The starting design is an antibody Fv modelled against a PilZ domain-containing protein from Gammaproteobacteria. Residues are numbered sequentially along each chain.

Target: MNDFSEKRSFYRMAVNGPVKFRVNGDSAVSTGSVLNLSSSGLLIASEQEVPVNSSMTVQITPTQAITPPLTAQVEVVRNEPDSSVGNRIACRIIKLLADDEAGPGFP

Starting design: VH: QVQLVQSGAELKKPGSSVKVSCKASGYTFTNHYINWVKQAPGQGLEWIGRIYAGNGETHYNQDFKDKATLTVDKSTNTAYMELSSLRSEDTAVYYCARDRSNFFADWGQGTLVTVSS VL: DIQMTQSPSTLSASVGDRVTITCKASENVIIALSWYQQKPGKAPKLLIYGADELHTGVPSRFSGSGSGTDFTLTISSLQPDDFATYYCGQSFFYPFTFGQGTKVEVK

Computed backbone of the complex, before any changes:
């Protein structure tokens, strides 16, 4: 049935959705969307620019109930401006968090 | 100290139903999902579904959608699982478990449901 | 549904041995992988969550590693209390699924 490409397509569809994030130390919660989620990390689209090496809390709420909501601590490894999506923010996932570990503004 | 205390063993006839309770203590009940897991004799673990205690939102394994019904009573900090139209293959130990970010941190002691004619 | 395949199904070992159990997911589950220990007549107990995070109260001889599809549970020096059945479980995709179990028994 599916080759490796098709599996990646199903994976992206399953994890698509809005993301909320807060840079640690900030009071503001920013929004964006998931572009990709893999074993190597999380790629977010957002109007918010985030400096490299920022530590932040993210919460992904899938648009389809194929996957549960996901809360994680991440580290920003790259932020690249993109004219279509604002910024492409590449993150390394440090650990999964319980919902009650996320801090103010989540959920 | 988080605890989940389940109701006692049940002996049931085919075609009947059973309601298993899971009373939670030691944490804020309404902030977490309760999961239900089946373990048939000599077998592994099978996820039935989960319910968010705060608002009653449920997610079911499709294999159990017509078998199990999950509810909560917030006033007593108790989750329930009802199994309907019992058959011999429903004989198993049923566990409740509190999840934290989708991992099952705390488990009840299990409830044996035996279905025999 | 995501299949979780554990190896080996049964493992004979002596106190003091280094024990390694593997778990392979049929799809990428990122780090949403947990390990559970179960003794006869008892409920499972969480050992490892998020692939490599040690749950509170679990002895440091237990460790986890891996991401994506390939995961490992290691017991660095097996103790008498560690003879049990071990399950991996993924919680990235609905329905949540478990491996078939690995029984660690006295050699």
């Amino acid at each position: 049935m599916n080759d490796f490409s098709e599996k990646r397509s199903f994976y992206r569809m399953a994890v698509n959705g809005p993301v909320k994030f807060r840079v640690n130390g900030d009071s503001a919660v920013s929004t964006g969307s998931v572009l990709n989620l893999s074993s190597s990390g999380l790629l977010i689209a957002s109007e918010q620019e985030v400096p490299v090496n920022s530590s932040m809390t993210v919460q992904i709420t899938p648009t389809q109930a194929i996957t549960p909501p996901l809360t994680a601590q991440v580290e920003v490894v790259r932020n690249e401006p993109d004219s279509s999506v604002g910024n492409r923010i590449a993150c390394r996932i440090i650990k999964l968090l319980a919902d009650d570990e996320a801090g103010p503004g989540f959920p | 100290q988080v605890q989940l205390v389940q109701s006692g063993a049940e002996l049931k006839k085919p075609g009947s139903s059973v309601k298993v309770s899971c009373k939670a203590s030691g944490y804020t009940f309404t902030n977490h999902y309760i999961n239900w897991v089946k373990q048939a004799p000599g077998q592994g673990l099978e996820w039935i579904g989960r319910i968010y205690a705060g608002n009653g939102e449920t997610h079911y394994n499709q294999d159990f959608k017509d078998k199990a019904t999950l509810t909560v009573d917030k006033s007593t900090n108790t989750a329930y699982m009802e199994l309907s139209s019992l058959r011999s293959e429903d004989t198993a130990v049923y566990y409740c478990a509190r999840d934290r970010s989708n991992f099952f941190a705390d488990w009840g002691q299990g409830t044996l449901v035996t279905v025999s004619s | 549904d995501i299949q979780m395949t554990q190896s080996p199904s049964t493992l004979s070992a002596s106190v003091g041995d280094r024990v390694t159990i593997t778990c392979k997911a049929s799809e990428n589950v990122i780090i949403a992988l947990s390990w559970y220990q179960q003794k006869p007549g008892k409920a499972p107990k969480l050992l490892i969550y998020g692939a490599d995070e040690l749950h509170t109260g679990v002895p440091s001889r237990f460790s986890g590693s891996g991401s994506g599809t390939d995961f490992t549970l290691t017991i660095s020096s097996l103790q008498p209390d560690d003879f049990a059945t071990y399950y991996c479980g993924q919680s990235f995709f609905y329905p949540f699924t478990f491996g078939q179990g690995t029984k660690v028994e006295v050699k």

VL makes most of the contact. Its CDR-L1 isoleucines rest on the target's strands, around L37 and L96, while the aromatic residues of CDR-L3 cover target Y11, V15 and the A65–P68 loop. CDR-H3 of VH reaches target P68, P69 and the L97–E101 loop, which ends in acidic residues. All structures and outcomes here come from computer prediction, with nothing measured in an assay.

VL Y49, in the framework, only grazes target L96. Can you tell whether Y49R improves or worsens predicted binding?

It improves it, making this the best design so far. The arginine forms a salt bridge with target E101. A long, positive side chain beside an acidic loop probably offers more than the tyrosine did, even though VL E53 loses contact with target K95, and VL F92 with target Y11.

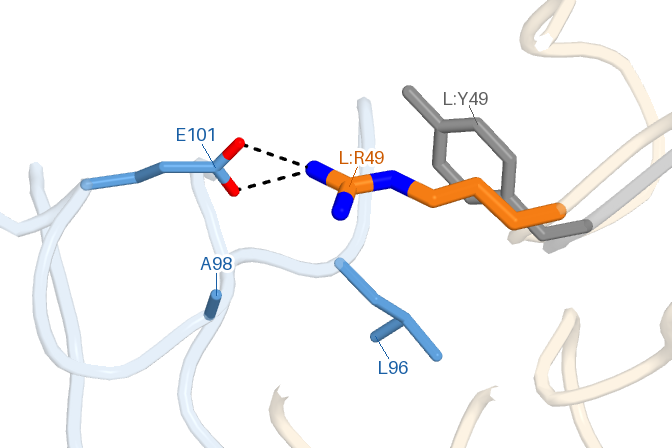
VL Y49R near target L96, A98 and E101, with the old side chain gray, the new one orange and target residues blue. Each close-up shows one of several predicted models, with close polar atoms joined by dashes; the description keeps to bonds found in a majority of the models.

In CDR-L3, VL F93 lies against target Y11 and T67. Does F93Y reduce predicted binding?

No, it holds, and the best design so far stays as it is. The tyrosine keeps those contacts, reaches target I66 and hydrogen-bonds to the backbone of target Y11. That bond may only repay the cost of taking the hydroxyl out of water.

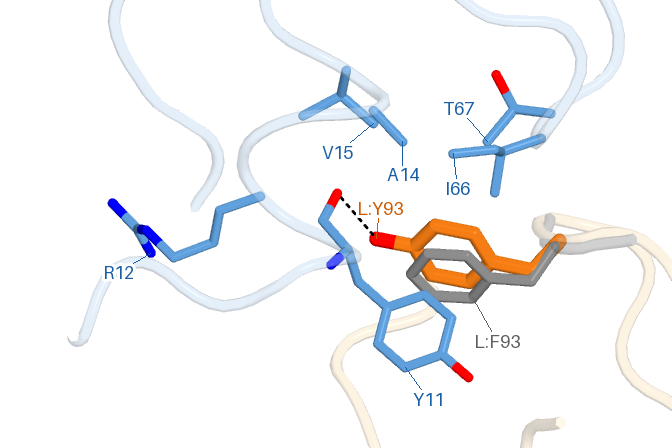
VL F93Y with target Y11, I66 and T67.

VH F103, in CDR-H3, leans on target L96. If F103I were the only difference from the best design so far, would predicted binding remain the same?

Yes, roughly, so it is not kept. The isoleucine finds no lasting contact, while VH S101 shifts its hydrogen bonding from target L97 to D99. Either the ring contributes little or this rearrangement compensates.

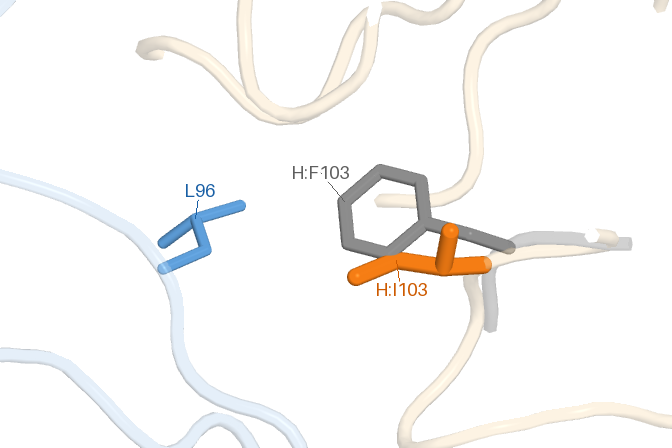
VH F103I with target L96.

VL N28, in CDR-L1, hydrogen-bonds to the backbone of target S38. Does N28S make modelled binding better or worse?

Neither; it looks neutral, and the asparagine stays. The serine only brushes target S39, and VH F103 gains contact with target A98. The original hydrogen bond seems dispensable when another small polar residue stands in.

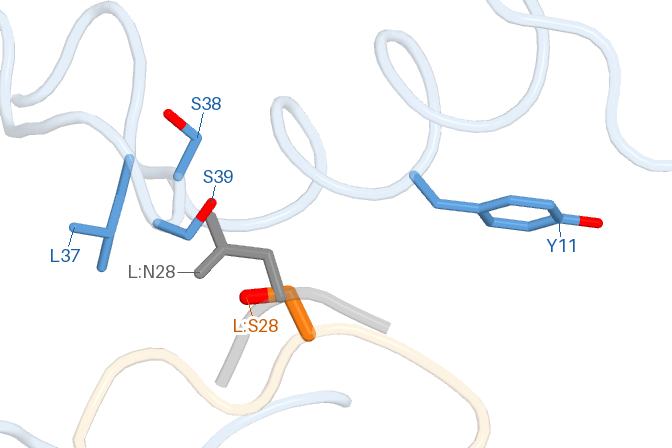
VL N28S with target L37, S38 and S39.

Further along CDR-L1, VL I31 sits against target I93, K95 and L96. Does I31D reduce predicted binding?

Yes, severely, and it is discarded. The model cannot place this design on the target with confidence, so there are no new contacts to read. A nearby lysine might seem to invite aspartate, but the patch is largely hydrophobic, and burying a charge there is probably costly.

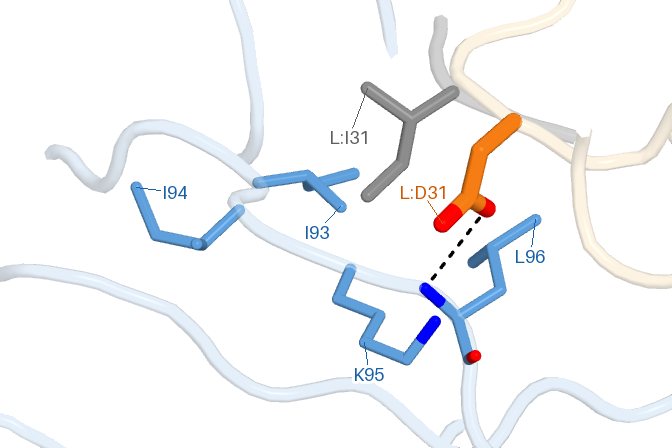
VL I31D with target I93, K95 and L96.

VH R100, in CDR-H3, touches target A98 and forms a salt bridge with target D100. With R100H as the only difference, would computed binding remain the same?

Yes, about the same, and arginine is retained. Histidine still touches A98 and hydrogen-bonds to D100, while VH S101 gains a hydrogen bond to the backbone of target A98. A polar partner for the aspartate may be enough.

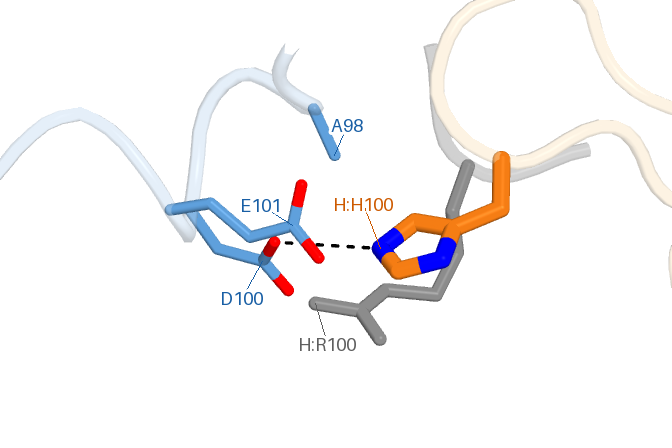
VH R100H with target A98, D100 and E101.

VL Y94, in CDR-L3, lies along target I66, T67 and P68, with a backbone-to-backbone hydrogen bond to I66. Can you tell whether Y94R helps or harms predicted binding?

It harms it, so tyrosine stays. Arginine preserves the backbone bond and adds a bond to the backbone of target A65, and VL D1, I2 and E27 reach target Y11. However, the contact with T67 goes, VH N102 slips off target P68, and VH R100 leaves target A98. A flat ring likely seats this uncharged loop better than a flexible, charged chain.

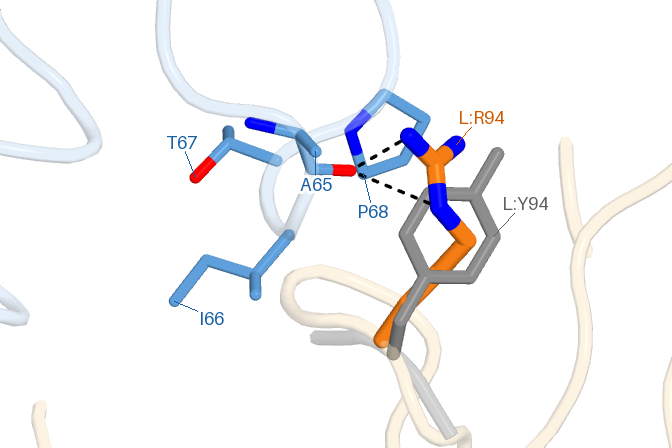
VL Y94R with target A65, I66, T67 and P68.

VH S101, in CDR-H3, hydrogen-bonds to the backbone of target L97 and touches A98. Does S101G reduce predicted binding?

No, it increases it, and S101G joins VL Y49R in the best design so far. Glycine hardly meets either residue, but VH F103 now rests on target A98. Removing the side chain may give CDR-H3 the room or flexibility to settle against the target.

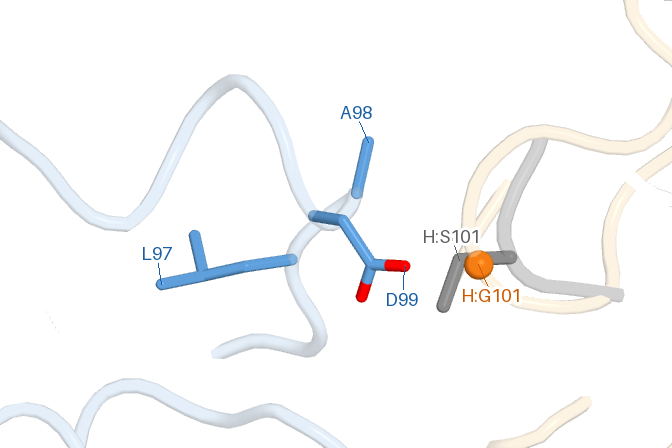
VH S101G with target L97, A98 and D99.

VH G101 now makes only glancing contact with target L97 and A98. If G101I were the only difference, would predicted binding remain the same?

No, it would fall sharply, so glycine remains. Isoleucine contacts target A98 and D99, but VH N102 loses its place against target P68. A bulky, branched residue probably pushes the loop out of position, which fits glycine also outperforming serine.

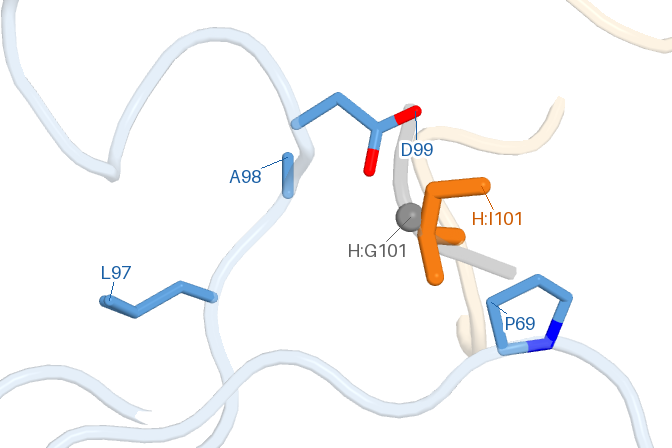
VH G101I with target L97, A98 and D99.

VL F92, in CDR-L3, spans target Y11, V15, L37 and T67. Can you tell whether F92L improves or worsens modelled binding?

It worsens it and is set aside. Leucine trades those neighbours for target L70. VH N102 loses its contacts with target P68 and P69, and new ones, including VH N102 with target L96 and VL F93 with target V15, do not compensate. Being hydrophobic seems insufficient where the breadth of a ring bridges several parts of the target.

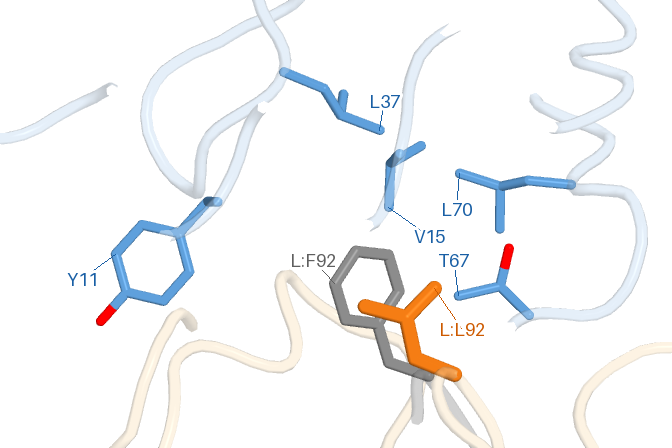
VL F92L with target Y11, V15, L37, T67 and L70.

VL A32, in CDR-L1, just reaches target L96. Does A32V reduce predicted binding?

No, it holds, and alanine stays. Valine fits against L96, as does VH N102, and VH R100 gains a backbone bond to target D99. Meanwhile VH N102 leaves target P68 and VL F92 leaves target T67, so gains and losses appear to cancel.

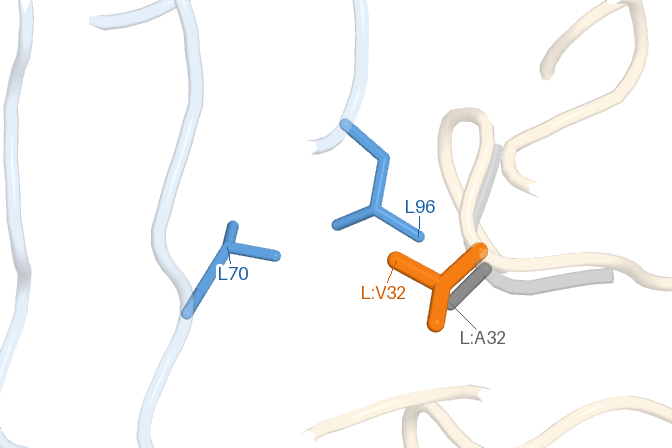
VL A32V with target L70 and L96.

In the best design so far, VH R100 touches target A98 and pairs with both D100 and E101. If R100K were the only difference, would predicted binding remain the same?

Yes, essentially, so nothing is carried forward. Lysine keeps A98 and the salt bridge to D100, though not the one to E101. The VH G101 backbone bonds to target D99, but VH D99 also approaches that like charge. As with histidine, retaining the A98 and D100 contacts seems sufficient.

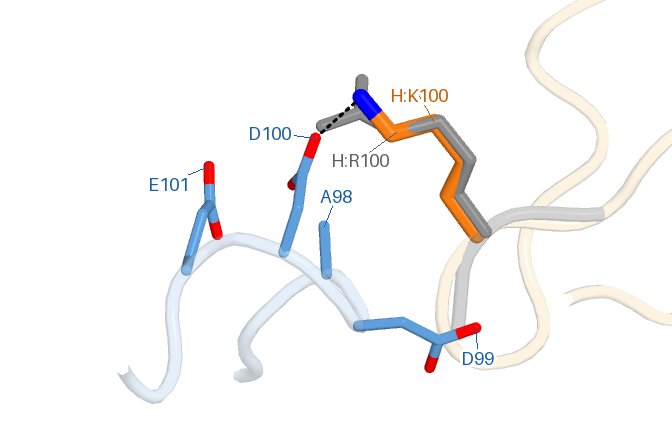
VH R100K with target A98, D99, D100 and E101.

VL F93 now lies against target F10, Y11, I66 and T67. Does F93H make predicted binding better or worse?

Better, and it enters the best design so far alongside VL Y49R and VH S101G. Histidine keeps to T67 and hydrogen-bonds with it, while VL F92 and Y94 release that residue and F92 gains target L70. The smaller polar ring may suit the threonine hydroxyl. Tyrosine's bond went to the target Y11 backbone without benefit, so the choice of partner seems to matter.

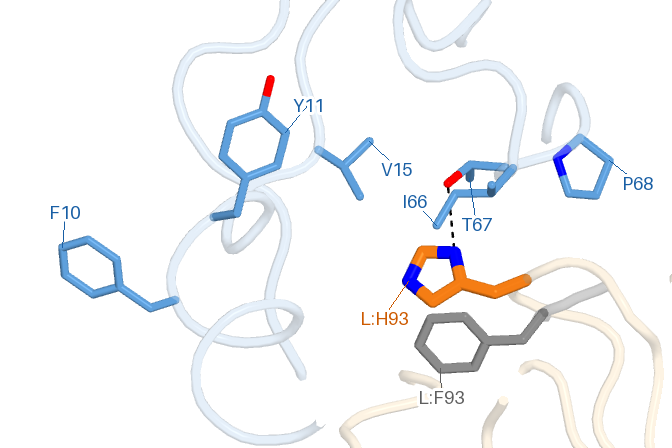
VL F93H with target F10, Y11, I66 and T67.

VH R50, in CDR-H2, skims target P68. Does R50Y reduce predicted binding?

Yes, greatly, and arginine is kept. Tyrosine has no stable contact with the target. Hydrogen bonds vanish between VH N102 and target P69 and between VL H93 and target T67, although VL Y94 and VH R100 gain contacts. The arginine's own slight contact cannot explain the drop; it may support the neighbouring binder loops.

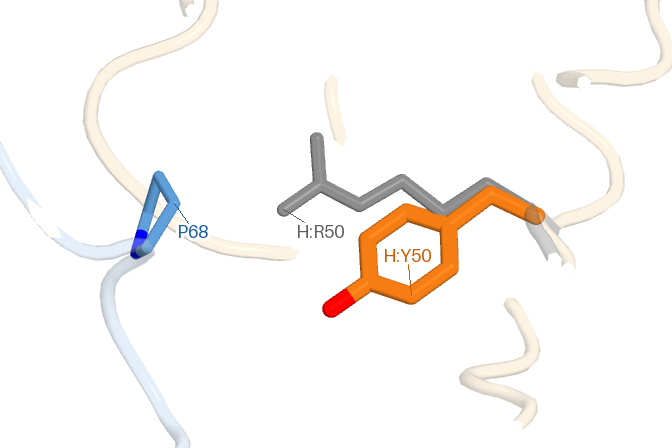
VH R50Y with target P68.

VL I30, in CDR-L1, rests on target L37 and S38. With I30S as the only difference, would computed binding remain the same?

No, it would be far weaker, so isoleucine stays. Serine hydrogen-bonds to the backbone of target S39, which VL S67 now touches too. These polar contacts apparently cannot replace hydrophobic cover over L37.

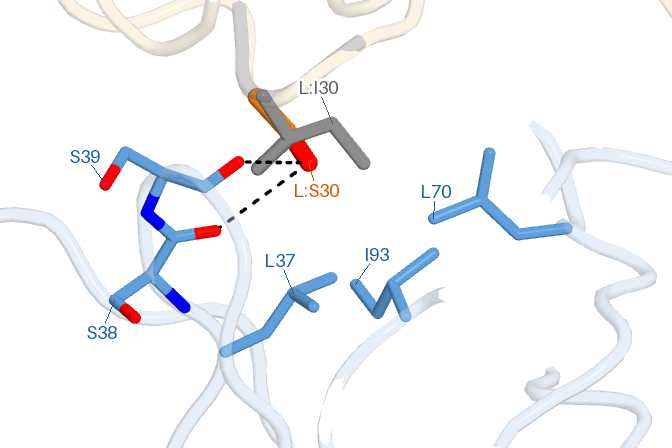
VL I30S with target L37, S38 and S39.

VL N28 at this point sits loosely beside target L37, S38 and S39. Can you tell whether N28L improves or worsens predicted binding?

It worsens it and is not adopted. Leucine presses against S38 and S39, but these serines offer little hydrophobic surface. Since serine was tolerated here, this position probably prefers a small polar side chain.

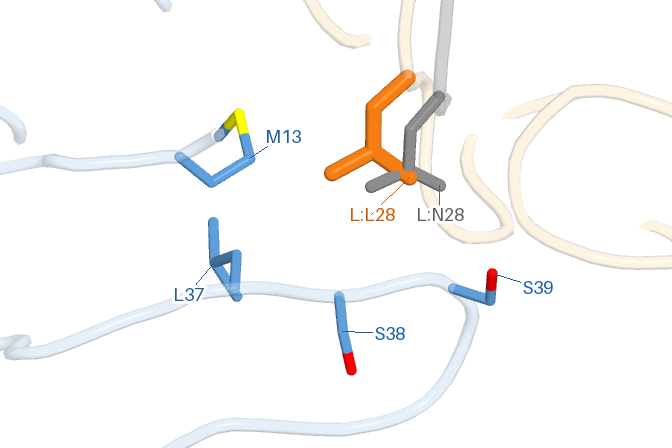
VL N28L with target L37, S38 and S39.

The best design overall carries VL Y49R, VH S101G and VL F93H. It is predicted to bind far better than the starting design, with a confidently modelled interface.

Final design: VH: QVQLVQSGAELKKPGSSVKVSCKASGYTFTNHYINWVKQAPGQGLEWIGRIYAGNGETHYNQDFKDKATLTVDKSTNTAYMELSSLRSEDTAVYYCARDRGNFFADWGQGTLVTVSS VL: DIQMTQSPSTLSASVGDRVTITCKASENVIIALSWYQQKPGKAPKLLIRGADELHTGVPSRFSGSGSGTDFTLTISSLQPDDFATYYCGQSFHYPFTFGQGTKVEVK

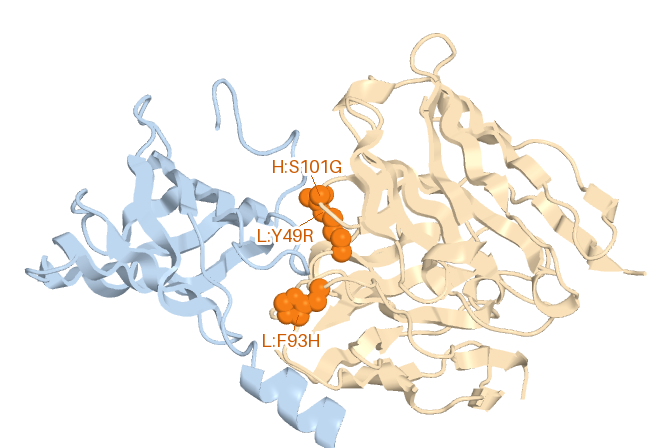
The final complex, with the target pale blue, the binder pale orange and side chains that differ from the start as orange spheres.

For this target, the predictions favor a hydrophobic centre: VL I30 and I31 over the strands bearing target L37, I93 and L96, and the ring of VL F92 across target V15, L37 and L70. Along the target's I66–P69 loop, they favor tyrosine at VL 94 and histidine at VL 93 to bond with T67. VH N102 holds target P68 and P69, and several designs with weaker predicted binding disturb it, although no substitution tests it directly.

At the target's acidic loop, the predictions favor arginine at VL 49 for E101, arginine, lysine or histidine at VH 100 for D100, and glycine at VH 101. They argue against serine at VL 30, aspartate at VL 31, arginine at VL 94, leucine at VL 28 or 92, bulk at VH 101, and tyrosine in place of VH R50, however little that arginine touches the target.